# Nanobody variants against a GTPase-associated adaptor domain

The target is a GTPase-associated adaptor domain-containing protein from Betaproteobacteria.

Target sequence: MEAVAREVPPSPPTEADVTEPSTDNLVFRFWQLSGSQMRDIALELGLITKADLKVPPHQRYHSALKLAREKGLLVELAKEIEKREKCA

Starting nanobody, numbered sequentially along the chain: DVQLVESGGGLVQAGGSLRLSCAASGFPLSSFFTTWGRQAPGKGREWVSGIFAFDGTIYYADSVKGRFTISRDNAKNTLYLQMNNLKPEDTALYYCARKLDLDGDFIYWGQGTQVTVSS

Predicted starting complex, target first:
Amino acid sequence: MEAVAREVPPSPPTEADVTEPSTDNLVFRFWQLSGSQMRDIALELGLITKADLKVPPHQRYHSALKLAREKGLLVELAKEIEKREKCA
Amino acid sequence: DVQLVESGGGLVQAGGSLRLSCAASGFPLSSFFTTWGRQAPGKGREWVSGIFAFDGTIYYADSVKGRFTISRDNAKNTLYLQMNNLKPEDTALYYCARKLDLDGDFIYWGQGTQVTVSS
């Protein structure tokens, strides 16, 4: 039995960045939204296209969140998440 | 149907370690984003760690990075949280959670397991 061999740990966080929102916190908040809210945000920010809706949702939104980080859209993502949390 | 049962909590001294388990039934952990959360007395719920389905990408809250390790055993359908170097501020009810379905609006919660860290 190989209890620890199944998963690769994530990359360590960047400890030198003192003013940015925690990316992991944004991931948790995003996943608390409804599936339709997650889709709308991802489409609006250009993180997915309509073709990506054929990709399984967990994979789709995992890739979308990685792209948001790569494109420097974390502040915009945080704003869109906050809008939906206020309407909850 | 869908059930999440947490175990492994207890009383531990600061600097100590505990390993929490979340036994899932009614769904395969490999297909869902599943998380550990906690709620300290008088505070709101706080996400602690999560693990994505399929590729196993892992996320941690800043307050636990380097001390806590999430893992998953798909064959046993069980989610784990190894907590090392525990601090009094880690005292909380710990629960696992899963989104109800891939496109749904609801989150399933376990009943939780209490972790108390004495100084």

All structures and binding outcomes here are a computer model's predictions about the interface, not measurements.

## CDR3 and the aromatic residues of CDR1 and CDR2

What happens when the binder changes K to L at position 99 and G to T at position 104?

Prediction: The pair weakens binding, so the start remains the working design. Binder K99 lies against target W31 and hydrogen-bonds to the target backbone at W31 and L33, while G104 only grazes target G35. Leucine's side chain cannot make those bonds, which may matter, but the variant has no reliable pose and either change could be responsible.

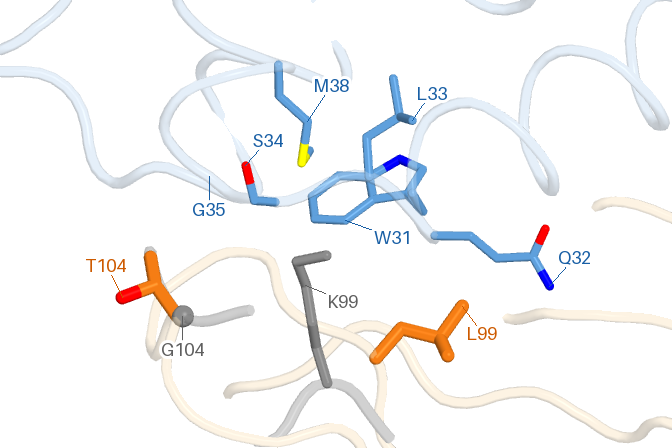
K to L at position 99 and G to T at position 104, overlaid on the earlier pose near target W31, L33 and G35, with old side chains gray, new ones orange and target residues blue. Only one of the repeated predictions is pictured each time, with dashes for its possible hydrogen bonds; only those that persist from model to model count as bonds in the text.

What about F to Y at position 32 with Y to K at position 59?

Prediction: This variant is expected to be harmful. Binder F32 only brushes target H58, whereas Y59 rests on target D24, V27 and F28 and hydrogen-bonds to H62. Losing that ring is a plausible cause, though the new contacts are uncertain.

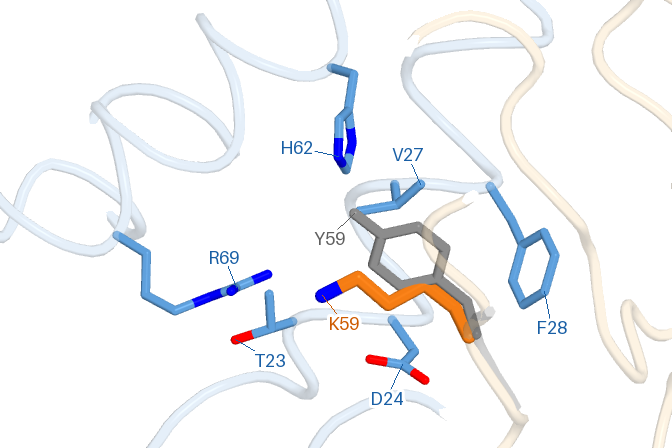
Y to K at position 59, overlaid near target D24, V27, F28 and H62.

How does Y to K at position 59 fare alongside L to M at position 102?

Prediction: Binding weakens, and the model cannot place the binder confidently. In the working design, L102 touches target P57. Methionine keeps its hydrophobic character, so suspicion again falls on position 59.

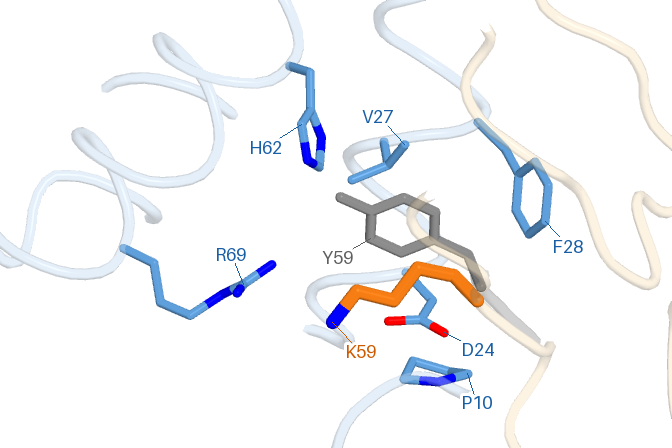
Y to K at position 59, overlaid near target P10, D24, V27 and F28.

What does G to L at position 104 do alone?

Prediction: It strengthens binding and enters the working design. Where glycine barely reaches target G35, leucine forms a backbone-to-backbone hydrogen bond with it and nestles against target M38, P57 and Y61. Covering this hydrophobic patch probably outweighs what is lost as the pose shifts: the contacts of binder F54, D62 and L102 with target H58, S22 and P57, respectively.

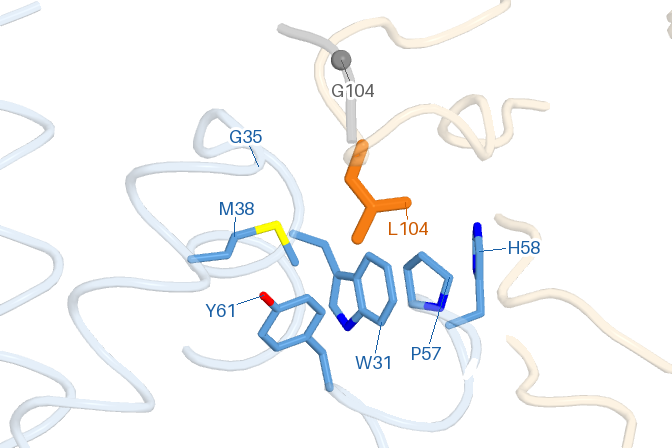
G to L at position 104, beside target G35, M38, P57 and Y61.

What follows from D to N at position 105?

Prediction: The change is modelled as harmful, and D105 stays. Both residues hydrogen-bond to the backbone of target G35, and asparagine also touches target S34, so the contacts alone do not explain the result. A charged carboxylate may simply be the better partner for that backbone.

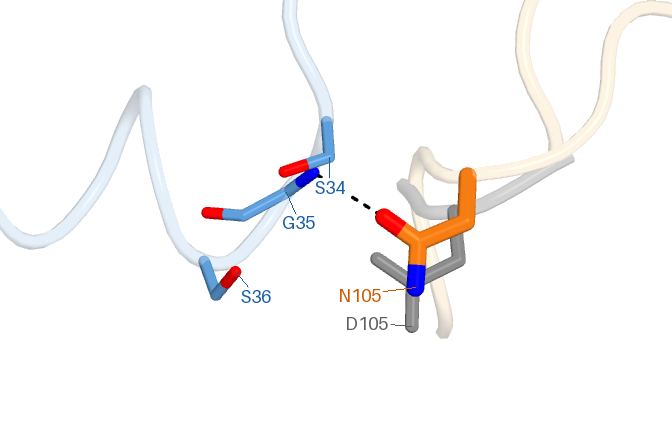
D to N at position 105, beside target S34, G35 and S36.

## CDR2 and the surface around target F28 and H62

What if F to E at position 33 comes with F to S at position 52?

Prediction: Binding is much weaker, with no dependable pose. Binder F33 covers target V27, F28 and W31, and F52 lies against target H58 and H62. A charged side chain and a small polar one probably replace these rings poorly, though their effects cannot be separated.

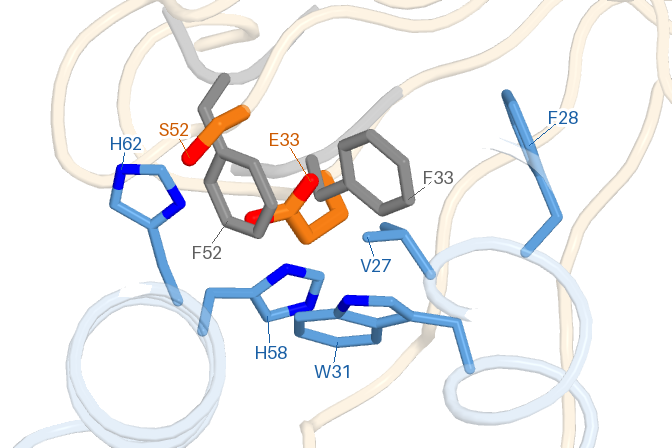
F to E at position 33 and F to S at position 52, overlaid near target F28, W31, H58 and H62.

How does the binder respond to D to N at position 55?

Prediction: This modest chemical change greatly weakens binding and leaves the pose unresolved. Binder D55 hydrogen-bonds to target H62 and forms a salt bridge with target K66. Asparagine is similar in shape but neutral, which suggests that the charge matters.

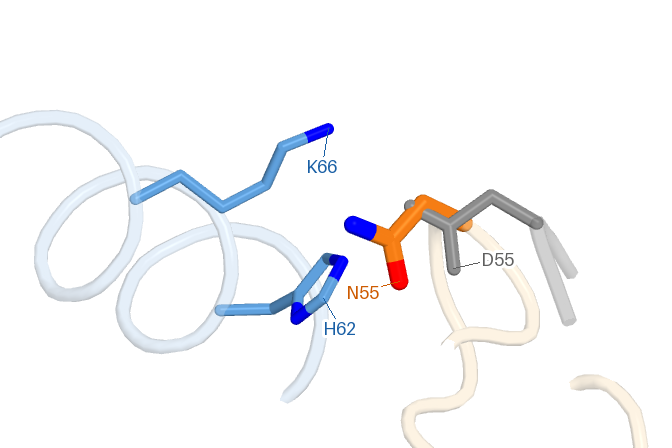
D to N at position 55, overlaid near target H62 and K66.

What does Y to K at position 59 do by itself?

Prediction: It is very harmful to modelled binding, and no reliable pose emerges. Flexible, charged lysine probably cannot replace the broad ring that binder Y59 lays over target D24, V27 and F28, even with acidic D24 nearby.

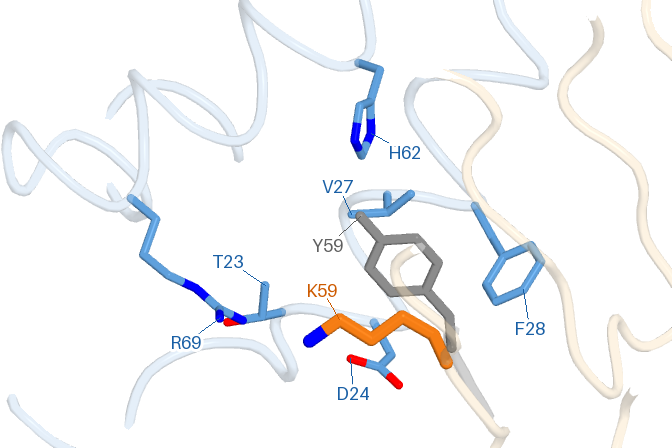
Y to K at position 59, overlaid near target T23, D24, V27 and F28.

And G to F at position 50 with D to Y at position 101?

Prediction: Together they weaken binding sharply. Binder G50 just reaches target F28, and D101 skims target P57 and H58. Large rings may crowd these spots, but without a trustworthy pose neither change can be singled out.

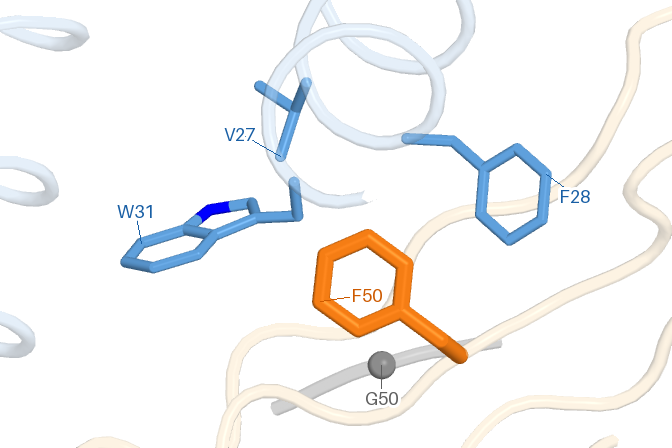
G to F at position 50, near target V27, F28 and W31.

What comes of I to T at position 58?

Prediction: The change is expected to be helpful and is carried forward. Either residue makes only glancing contact with target D24, and binder F33 loses its contact with target V27. The contacts offer no clear reason for the gain.

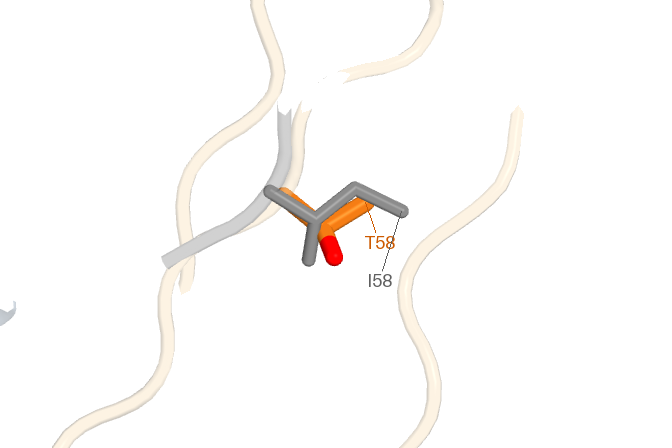
I to T at position 58, with the old binder overlaid on the new pose.

## CDR1, CDR3 and the rim of the interface

What is the effect of Y to F at position 108?

Prediction: It is harmless but brings no gain, so the working design keeps Y108. Tyrosine touches target A5, while phenylalanine has no consistent partner, suggesting that this contact contributes little.

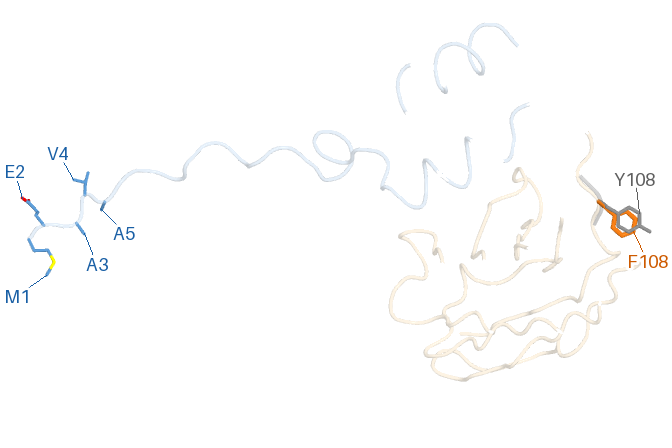
Y to F at position 108, near target M1 through A5.

What about S to R at position 31 with Y to R at position 59?

Prediction: Binding is far weaker, and the binder's placement is uncertain. Binder S31 hardly meets target H58, whereas Y59 covers target D24, V27 and F28. The result fits a need for the ring at position 59, although R31 may contribute.

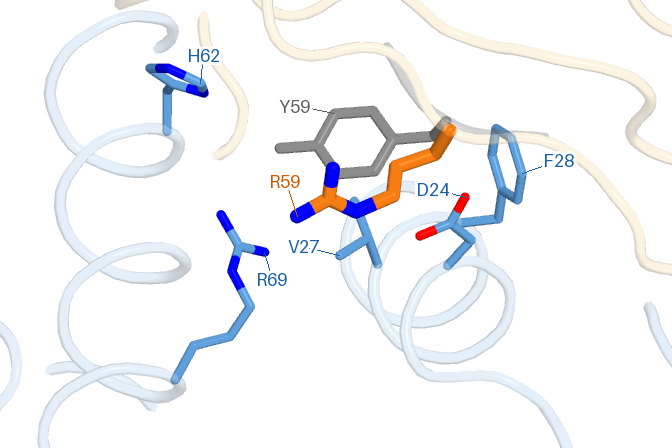
Y to R at position 59, overlaid near target D24, V27 and F28.

How do F to S at position 32 and I to D at position 107 fare together?

Prediction: The pair is computed to be very harmful and yields no settled pose. Binder F32 now leans on target H58, and I107 grazes target R6. Losing these hydrophobic side chains could cost packing or loop support, and either change might be the cause.

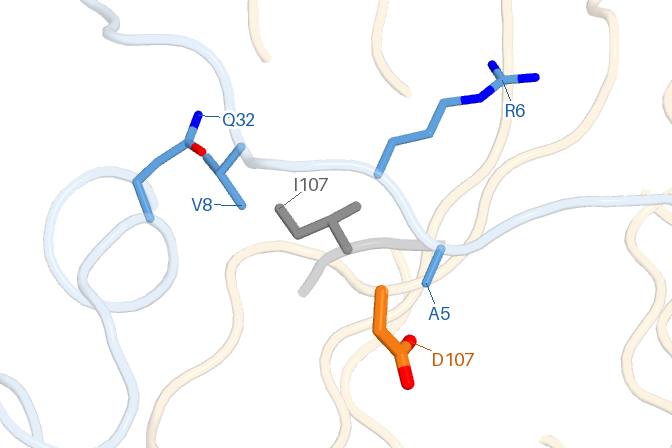
I to D at position 107, overlaid near target A5, R6, V8 and Q32.

What happens with L to D at position 100?

Prediction: Binding strengthens, and this variant becomes the working design. Both residues barely reach target H58, but the pose shifts and binder D105 comes to rest against target S34. The benefit may therefore be indirect, through the positioning of CDR3.

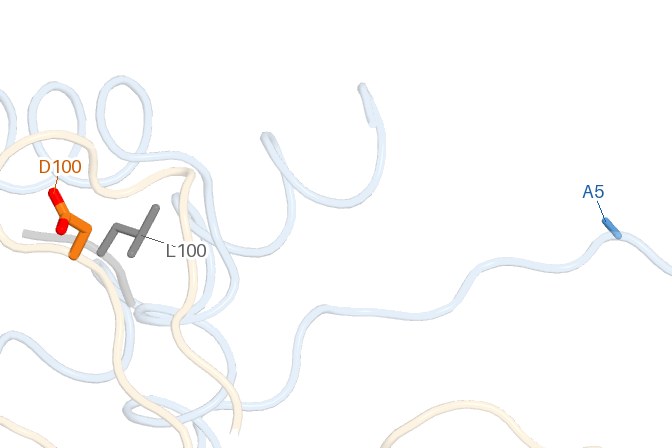
L to D at position 100, with target A5.

What if T to V at position 34 accompanies L to S at position 102?

Prediction: The combination is expected to be helpful, and both changes are kept. Binder position 34 has no steady target contact before or after, while S102 picks up a faint one with target P57. Binder D100 gains a backbone hydrogen bond to target H58, L104 trades packing on target G35 for M38, and D105 leaves target S34. CDR3 may be seated better, but neither change can take sole credit.

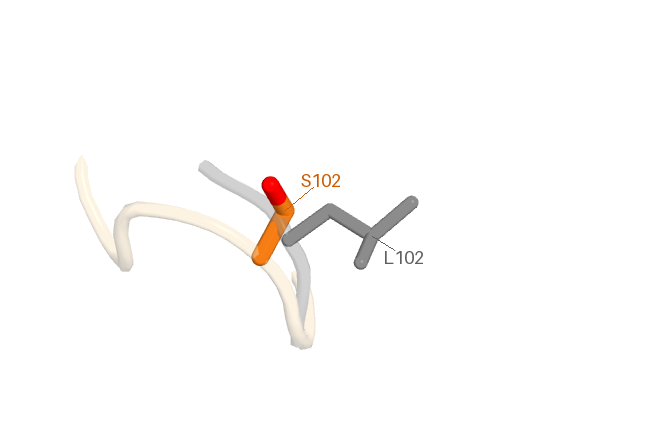
L to S at position 102, with no target residue close enough to draw.

What does S to T at position 31 do?

Prediction: Binding is essentially unchanged, and S31 stays. Both small polar residues only skim target H58. Binder F33 gains contact with target F28, without evident benefit.

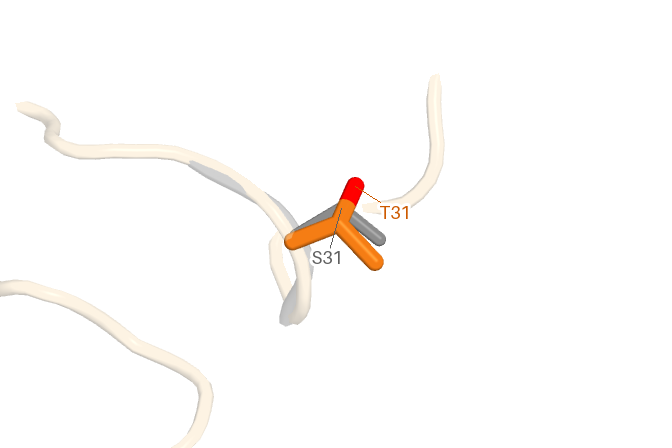
S to T at position 31, with no target residue close enough to draw.

## The patch at target D24, V27 and F28

How does Y to M at position 59 compare with the working design?

Prediction: It weakens binding greatly and is not kept. Methionine still touches target D24 and V27 but loses F28. Binder F52 moves from target H58 and Q59 to V27 and L65, and binder D55 loses its hydrogen bond to target H62. Hydrophobicity alone seems insufficient, and the tyrosine ring may also hold CDR2 in place.

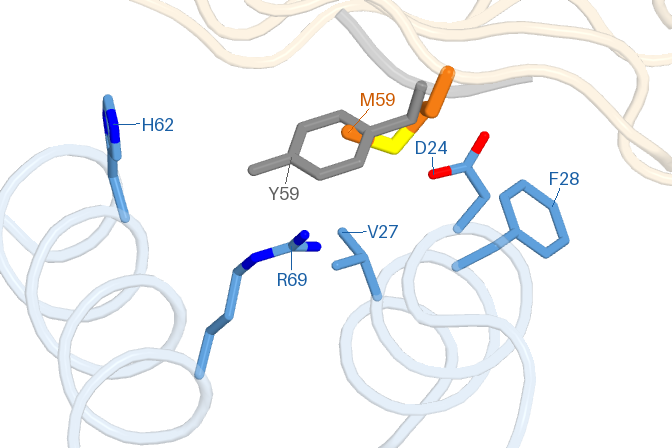
Y to M at position 59, beside target D24, V27, F28 and H62.

## The interface as a whole

The best design is predicted to bind far better than the start, with a confidently modelled interface. It carries T to V at position 34, I to T at position 58, L to D at position 100, L to S at position 102 and G to L at position 104.

Its sequence is: DVQLVESGGGLVQAGGSLRLSCAASGFPLSSFFVTWGRQAPGKGREWVSGIFAFDGTTYYADSVKGRFTISRDNAKNTLYLQMNNLKPEDTALYYCARKDDSDLDFIYWGQGTQVTVSS

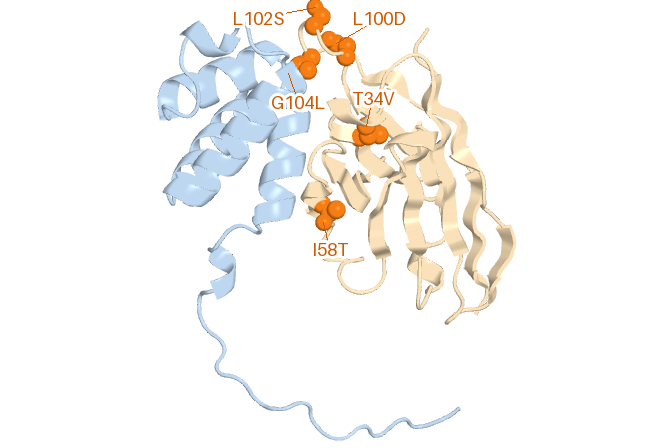
The final complex, with the target pale blue, the binder pale orange and side chains that differ from the start as orange spheres.

The predictions most clearly favor a binder with aromatic Y59 over target D24, V27 and F28, acidic D55 beside target H62 and K66, and hydrophobic L104 against target M38, P57 and Y61. They also prefer aspartate to asparagine at position 105, next to the backbone of target G35.

Binder F32, F33 and F52 supply rings for target W31, H58 and H62, and K99 hydrogen-bonds to the target backbone. These look worth keeping, though the evidence comes only from paired changes. In the framework, W47 meets target F28 and Q32, while Y60 and K65 engage target D24, but no variant tests them.

At the rim, the predictions favor polar T58 and D100, along with V34 and S102 as a pair. They argue against replacing Y59 with a flexible chain, neutralizing D55, stripping the rings from positions 33 and 52 together, or adding bulky rings at both 50 and 101.